# Fitting a nanobody to a LexA-type DNA-binding protein

The target is a LexA repressor DNA-binding domain-containing protein from Microbacteriaceae. The site is a mostly helical surface with adjoining loops, mixing small polar, charged and hydrophobic side chains.

Target sequence: MPLFTELTADETAPVWARRAVRFIHRHTRERGQPPTFREVFAELAAHDPDAAERQEAWSSASVRYLTMVHWRRRGWIRFRREPRTLRSGPAAGELFTLGPTRYTPTRKSRA

Starting nanobody (VHH, 120 residues): QVQLVESGGGLVQAGGSLRLSCAASGFTFSIIEMNWFRRAPGKEREFVAAIRWRSGHTFYTDSVQGRFTISRDHAKNTVSLQMNSLRPEDTAVYYCAAEDVRSVREFSYWGQGTRVTVSA

In silico complex, binder last:
Amino acid sequence: MPLFTELTADETAPVWARRAVRFIHRHTRERGQPPTFREVFAELAAHDPDAAERQEAWSSASVRYLTMVHWRRRGWIRFRREPRTLRSGPAAGELFTLGPTRYTPTRKSRA
Amino acid sequence: QVQLVESGGGLVQAGGSLRLSCAASGFTFSIIEMNWFRRAPGKEREFVAAIRWRSGHTFYTDSVQGRFTISRDHAKNTVSLQMNSLRPEDTAVYYCAAEDVRSVREFSYWGQGTRVTVSA
């Protein structure tokens, strides 16, 4: 159940990255600027039914940073060194053609 | 003002061990995670290990898992990296870094680095 493995593995990462990209778009539209990495992770953790069990990982700058770098390498997001530069990446479209059948973290059911 | 100073680098033969230390001055309670990164010649800086300052929970990059151990000492405001079973590919400048919860950046403070050379 390591959070970083779940956020970066081929089978599970797309579900999380899709939620992150949706949040980046929504936050930018509603707040006039992109979210920080911390704000993205706060949103994702709110949808993790196991958040309390893995709170240390959700709060780690290292887990946050390495996840974002991984998703950037996958082309799902892009960002610069400056804060609030998160955007969808050139391959983000892949995330919206994947069905929920791979893995769906839910608030009411989990394993 | 938080300042980080690494020490303990040096030349060691493959299979050997080395212990790095990072002393923090100006430490504040807003520091919530301490980290080690490394930069090999001609490469980008990469993550090695992290420790959550209060809980002691640790994270490692895969290539060092089982060989490196990060630890902290609250009394001395230090973080250490015990490096065992060293390999030539571990050769790098090792940097200590810290996360401050008040900062929007992931890593707010960095040390100057300490050089580790692992000879074949």

Numbering is sequential along each chain and follows no antibody scheme. The nanobody's first two binding loops, CDR1 and CDR2, join its framework in covering the target from Glu56 to Leu66. CDR3 shares that stretch and also reaches target Arg38 and Pro83.

All structures and binding effects here are computed, and none has been tested by experiment. Each trial mutates the baseline, meaning the best-ranked nanobody so far.

## The Pro83 loop and the central serines

Trial 1. What does p.Val104Leu do in CDR3?

Prediction: Predicted binding is stronger, and Leu104 enters the baseline. Binder Val104 rests against target Thr36 and Pro83, whereas leucine keeps only Pro83. Binder Phe107 also gains contact with target Ser62. The longer hydrophobic side chain may let CDR3 settle more comfortably.

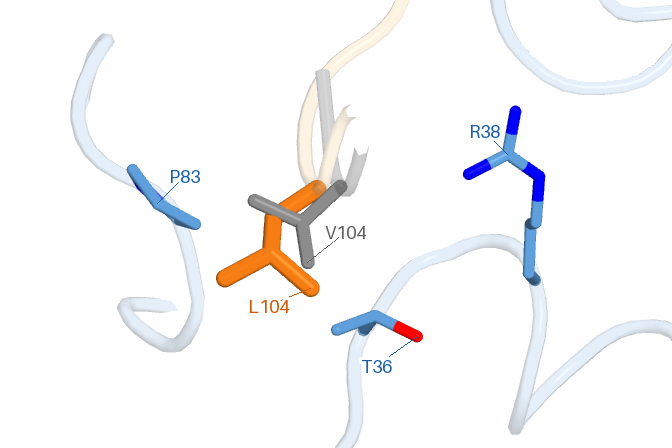
The p.Val104Leu mutation, with the old side chain in gray, the new one in orange, and target Thr36, Arg38 and Pro83 in blue. Only one of the repeated predictions is pictured each time, with dashes for its possible hydrogen bonds; the text goes by what most predictions agree on, which may be fewer bonds.

Trial 2. How does p.Ser55Arg/p.Val101Tyr compare?

Prediction: It ranks lower and is set aside. In CDR2, the hydrogen bond from Ser55 to target Glu56 becomes a salt bridge, while CDR3 position 101 keeps its backbone hydrogen bond to target Arg38. These contacts do not explain the decline, but they show that a new charge pair guarantees no gain.

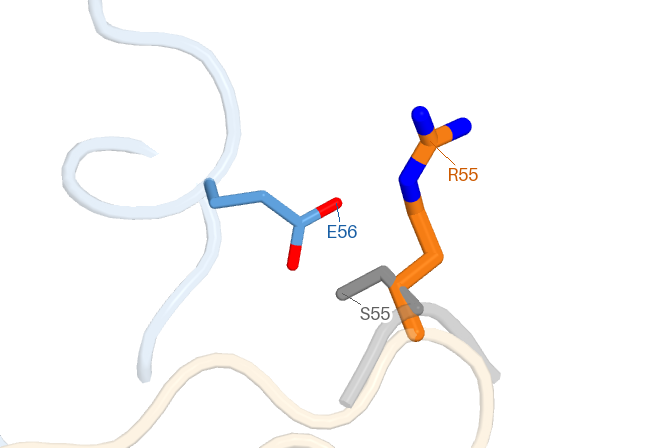
The p.Ser55Arg mutation beside target Glu56.

Trial 3. What follows from p.Glu33Tyr/p.Val101Gln?

Prediction: Predicted affinity falls sharply, so the baseline stands. Glu33 in CDR1 hydrogen-bonds to target Ser60 and Ser62 and to the target backbone at Ala61 and Ser62. The variant cannot be placed reliably, leaving its contacts unknown. A bulky ring may fit poorly where a carboxylate accepted hydrogen bonds, though binder Gln101 could contribute.

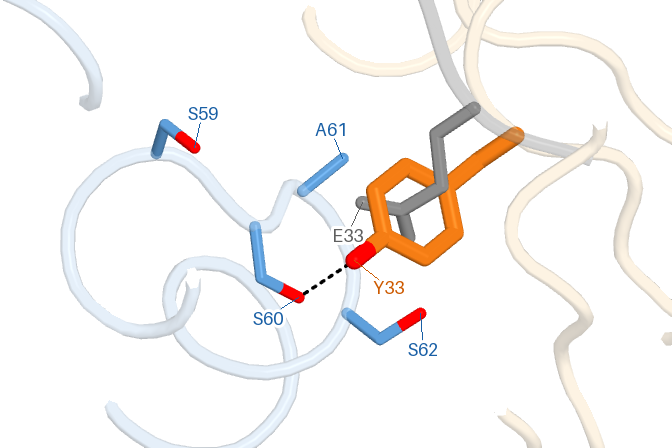
The p.Glu33Tyr mutation with target Ser59, Ser60, Ala61 and Ser62.

Trial 4. How does CDR3 respond to p.Arg105Tyr?

Prediction: Predicted affinity rises, and Tyr105 is carried forward. The arginine only grazes target Arg81 and Pro83, while tyrosine lies against both. Its ring probably offers a better surface for the proline, and removing a positive charge near target Arg81 may also help.

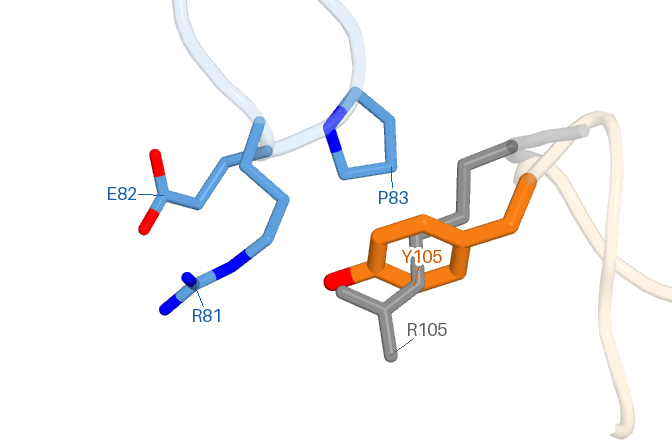
The p.Arg105Tyr mutation with target Arg81, Glu82 and Pro83.

## The helical face and the CDR3 rim

Trial 5. Where does p.Ser103Thr/p.Phe107Tyr rank?

Prediction: It ranks far lower, and neither mutation is kept. Binder position 103 retains its backbone hydrogen bond to target Arg38. Binder Tyr107 still meets target Ala61 and Tyr65 and adds hydrogen bonding to Ser62. Meanwhile, binder Phe59 shifts from target Ala57 and Ser60 to Phe4, Ser62 and Leu66. Burying the new hydroxyl might cost more than it returns, but the mutations are not separated.

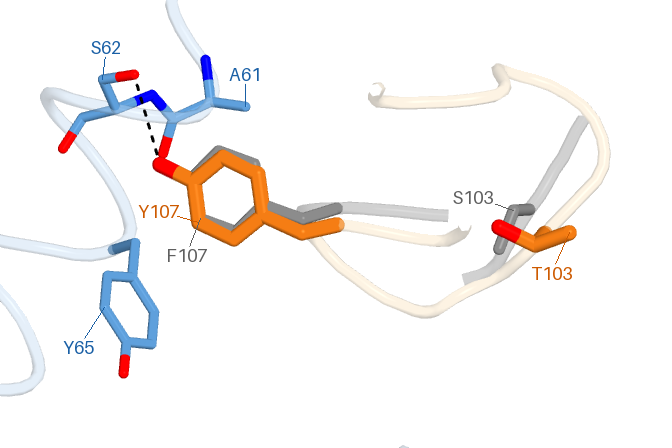
The p.Ser103Thr/p.Phe107Tyr pair with target Ala61, Ser62 and Tyr65.

Trial 6. What is the effect of p.Arg102Tyr/p.Leu104Arg?

Prediction: Predicted binding is much weaker, leaving the baseline unchanged. Binder Arg104 loses the contact that leucine makes with target Pro83, and binder position 102 has no lasting target contact in either form. The lost hydrophobic contact is the visible change, but it need not be the cause.

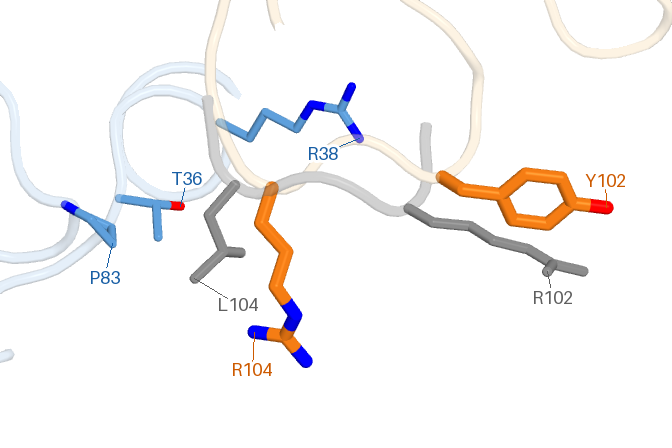
The p.Arg102Tyr/p.Leu104Arg pair with target Thr36, Arg38 and Pro83.

Trial 7. How does p.Phe59Asp/p.Glu106Leu fare?

Prediction: The calculation strongly disfavors it, and it is dropped. In the baseline, CDR2 Phe59 covers target Ala57, Ser60 and Val63. Binder Glu106 touches target Phe37 and Ala61 and forms a salt bridge with Arg64. The variant has no dependable binding geometry. Putting a charge near target Val63, removing one from beside target Arg64, or both could be responsible.

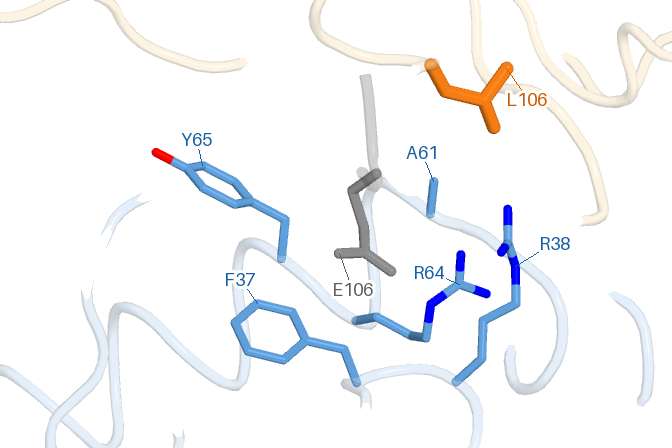
The p.Glu106Leu mutation, overlaid on the earlier design's pose, with target Phe37, Arg38, Ala61, Arg64 and Tyr65.

Trial 8. What happens with p.Phe59Asn/p.Leu104Phe?

Prediction: This is expected to be a much weaker binder and is not adopted. Asparagine removes the ring lying against target Val63, and phenylalanine enlarges the side chain facing target Pro83. Either could disturb the fit, but the modeled complex is too uncertain to show new contacts.

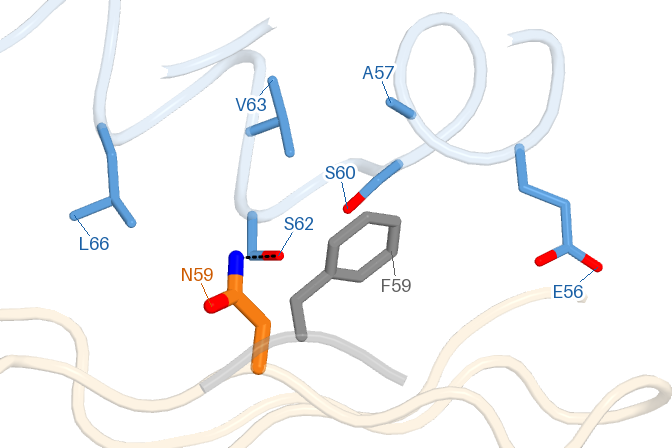
The p.Phe59Asn mutation with target Glu56, Ala57, Ser60, Ser62, Val63 and Leu66.

Trial 9. What does p.Arg102Tyr do alone?

Prediction: Predicted affinity falls steeply, so binder Arg102 stays. Neither side chain steadily touches the target, although binder Glu106 loses its close packing against target Arg64. The arginine may act indirectly by supporting the shape of CDR3. This mutation could also account for trial 6, leaving the cost of binder Arg104 unknown.

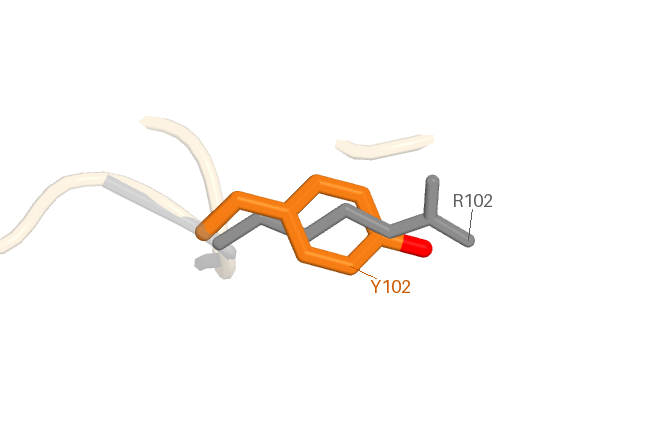
The p.Arg102Tyr mutation, with no target residue near enough to draw.

Trial 10. How does p.Phe29Ser/p.Tyr105Asp compare?

Prediction: It ranks far below the baseline, which is retained. No trustworthy placement emerges for the variant. Aspartate removes the ring resting on target Arg81 and Pro83. Binder Phe29 has no stable target contact but may support the CDR1 fold, so either mutation could matter.

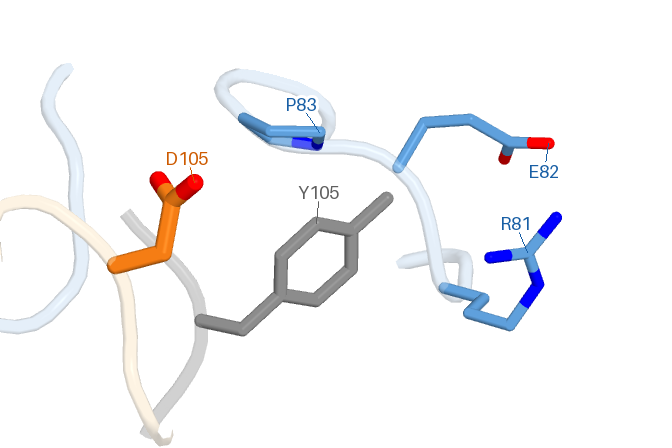
The p.Tyr105Asp mutation with target Arg81, Glu82 and Pro83.

Trial 11. What comes of p.Glu33His/p.Phe59His?

Prediction: Predicted binding is far weaker, and both mutations are discarded. Histidines replace the carboxylate bonded to target Ser60 and Ser62 and the hydrophobic ring beside target Val63. Histidine may imitate neither well, although the variant's position is too uncertain to check.

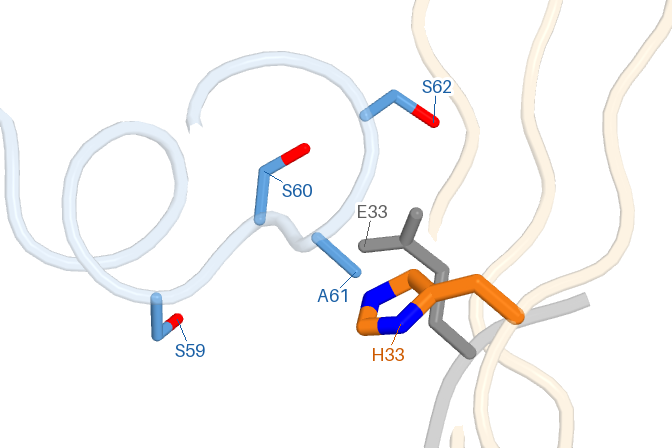
The p.Glu33His mutation with target Ser59, Ser60, Ala61 and Ser62.

Trial 12. Where does p.Val101Ala/p.Tyr105Phe rank?

Prediction: It ranks much lower, and the baseline holds. Binder position 101 only skims target Arg38, before and after. Binder Phe105 keeps the contacts with target Arg81 and Pro83 and adds Glu82. The contacts do not explain the loss, which could involve the missing hydroxyl, the smaller alanine or both.

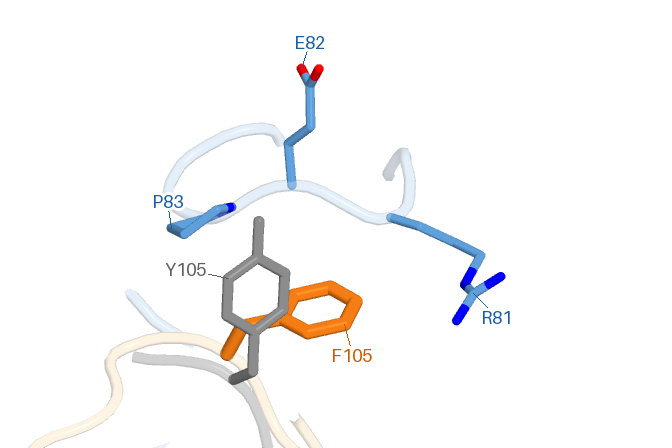
The p.Tyr105Phe mutation with target Arg81, Glu82 and Pro83.

Trial 13. What is the effect of p.Ser103Glu?

Prediction: The mutation is heavily disfavored by the calculation, so binder Ser103 remains. The backbone hydrogen bond to target Arg38 persists, but no salt bridge forms. Binder Tyr105 gains contact with target Glu82, and binder Glu106 with target Tyr65. Those additions leave the decline unexplained; this part of the loop may need a small side chain.

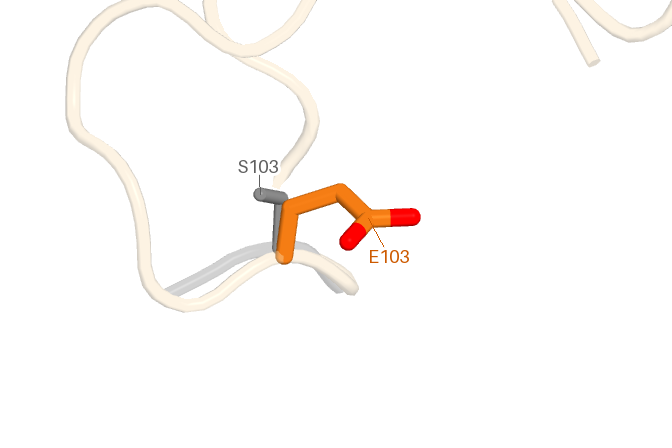
The p.Ser103Glu mutation, with no target residue close enough to show.

## CDR1 and CDR2 along target Glu56 to Ser62

Trial 14. What happens with p.Ile32Ser/p.Ala50Ser?

Prediction: This is expected to be a stronger binder, and both serines join the baseline. In CDR2, Ala50 scarcely reaches target Ser62, whereas Ser50 hydrogen-bonds to it as binder Asn35 gives up that role. Binder Ser55 settles against target Glu56, and binder Phe59 trades target Ala57 and Ser60 for the more hydrophobic Phe4 and Leu66. The new bond and repacking plausibly help. Binder position 32 makes no regular target contact either way, but may share the credit.

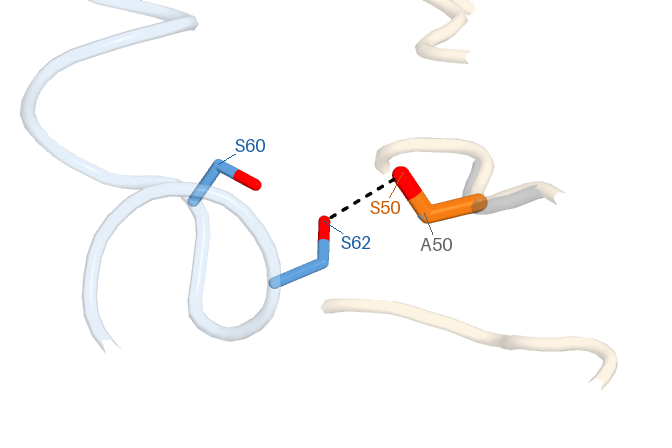
The p.Ala50Ser mutation with target Ser60 and Ser62.

Trial 15. How does p.Arg52Thr/p.Ser103Thr fare?

Prediction: Predicted binding is weaker, and the pair is set aside. Binder Arg52 forms a salt bridge with target Glu56, bonds to the backbone of target Ser59, and lies along that serine and Ser60. Threonine merely brushes target Glu56. Binder Thr103 preserves the backbone bond to target Arg38, so the lost arginine contacts are the more visible explanation, though both mutations may count.

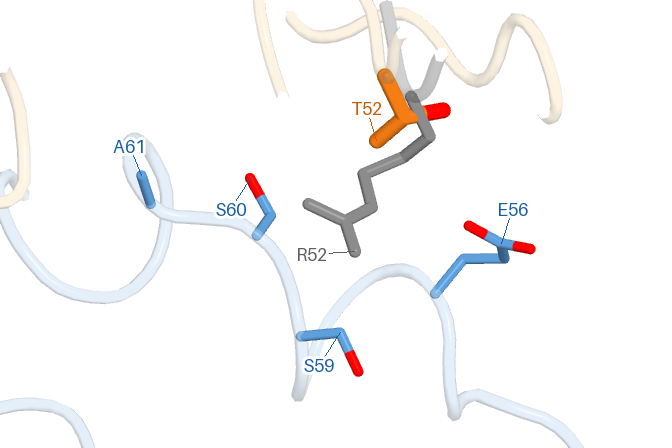
The p.Arg52Thr mutation with target Glu56, Ser59, Ser60 and Ala61.

Trial 16. What follows from p.Glu33Thr/p.Leu104His?

Prediction: Predicted affinity falls a long way, and the baseline stays. Binder Thr33 loses glutamate's hydrogen bonds and hardly reaches target Ala61, while binder His104 meets target Thr36 and Pro83. Binder Ser50 and Ser55 also lose their hydrogen bonds to the target. Binder Arg52 rearranges its contacts, and a salt bridge appears between binder Glu44 and target Arg72. Loss of the central polar network probably dominates, although the histidine's effect is not isolated.

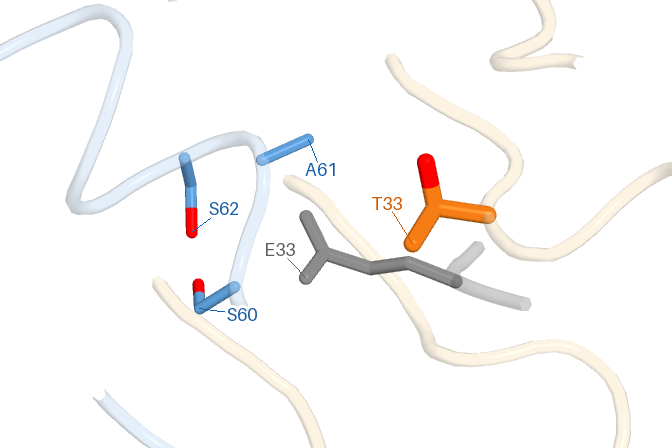
The p.Glu33Thr mutation with target Ser60, Ala61 and Ser62.

Trial 17. What does p.Arg52Gln do?

Prediction: It ranks lower, so binder Arg52 is kept. Glutamine hydrogen-bonds to the backbone of target Glu56 but gives up the salt bridge and the contacts with target Ser59 and Ser60. Binder Glu33, Ser55 and Glu106 also lose some packing. Together with the threonine variant, this suggests that arginine's reach and charge suit the position.

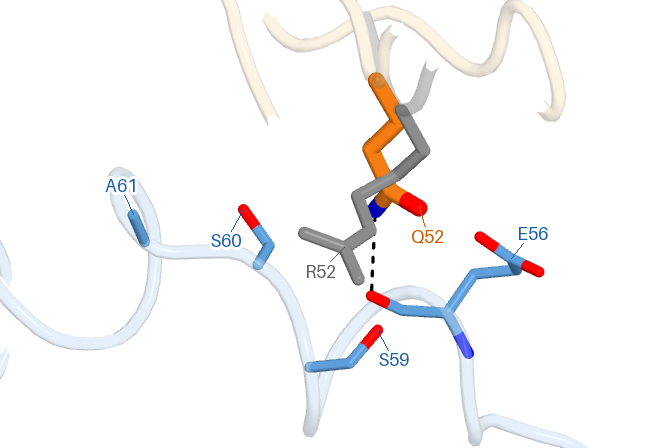
The p.Arg52Gln mutation with target Glu56, Ser59, Ser60 and Ala61.

## CDR3 beside target Arg38

Trial 18. How does p.Val101Arg compare?

Prediction: Predicted binding is essentially unchanged, and the baseline keeps Val101. Both residues make only glancing contact with target Arg38, which may be why so different a side chain is tolerated.

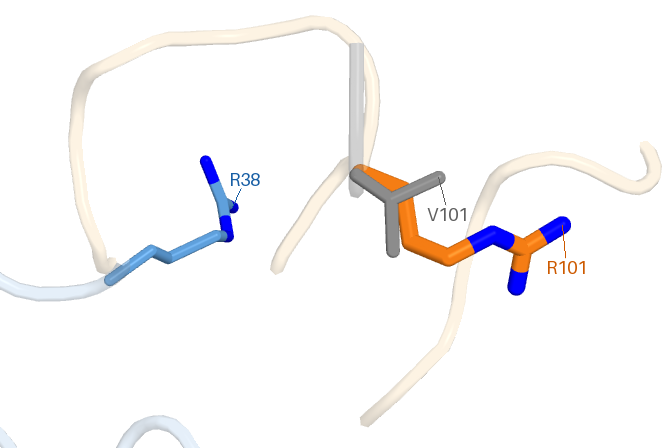
The p.Val101Arg mutation beside target Arg38.

Trial 19. What is the effect of p.Asp100Ile?

Prediction: Predicted binding is much weaker, and the mutation is not kept. Binder Asp100 makes a backbone hydrogen bond to target Arg38, which isoleucine only grazes. A new hydrogen bond from binder Ser103 to that arginine does not appear to compensate. Aspartate may hold the loop in shape, and its charge may suit this basic patch.

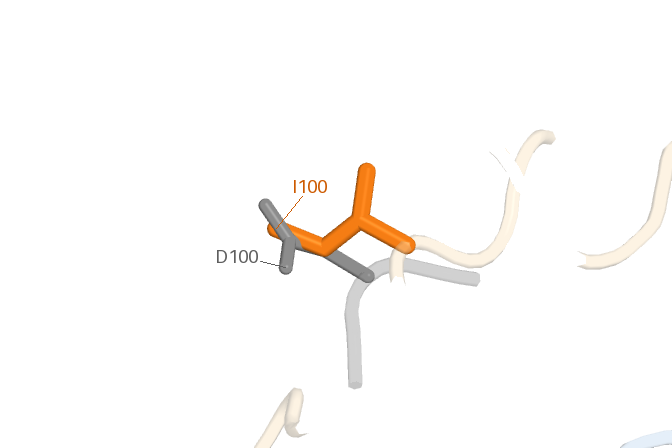
The p.Asp100Ile mutation, with no target residue within drawing distance.

## What this target wants from a binder

The best design overall carries p.Ile32Ser/p.Ala50Ser/p.Val104Leu/p.Arg105Tyr. It ranks far higher than the start, and its interface is modeled with confidence.

Final sequence: QVQLVESGGGLVQAGGSLRLSCAASGFTFSISEMNWFRRAPGKEREFVASIRWRSGHTFYTDSVQGRFTISRDHAKNTVSLQMNSLRPEDTAVYYCAAEDVRSLYEFSYWGQGTRVTVSA

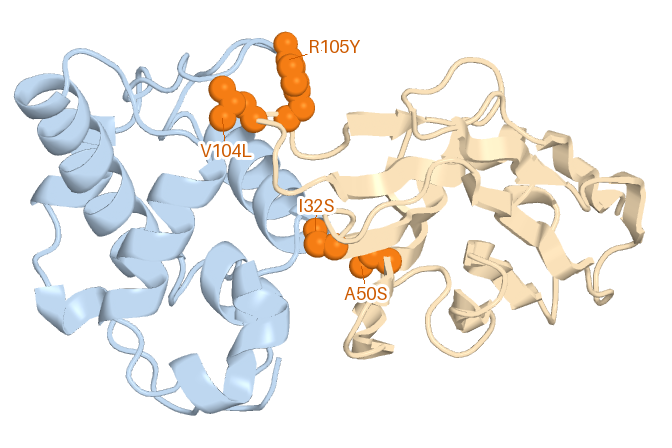
The whole final complex, with the target in pale blue, the binder in pale orange and side chains that differ from the start as orange spheres.

At the center, the predictions favor hydrogen-bond partners for the target's serines: binder Glu33 for Ser60 and Ser62, joined at the latter by binder Ser50, which was tested only alongside Ser32. Complementary charges flank this center. Binder Arg52 pairs with target Glu56, binder Glu99 with target Arg38 and Arg64, and binder Glu106 with target Arg64.

The favored design also supplies hydrophobic cover. Binder Phe47 and Phe59 share target Leu66, with Phe59 extending to target Phe4 and Val63, and binder Phe107 meets target Ala61 and Tyr65. At target Pro83, the predictions prefer binder Leu104 and Tyr105.

Within CDR3, they favor keeping Asp100, Arg102 and Ser103, even though these touch the target through their backbone or not steadily at all. Position 101 tolerates arginine. The changes to avoid include replacing those three residues or shortening binder Arg52. Variants that replace binder Glu33, Phe59, Glu106 or Phe107 also rank far lower, although that evidence comes entirely from paired mutations. An added hydrogen bond or salt bridge is not enough by itself to expect stronger binding.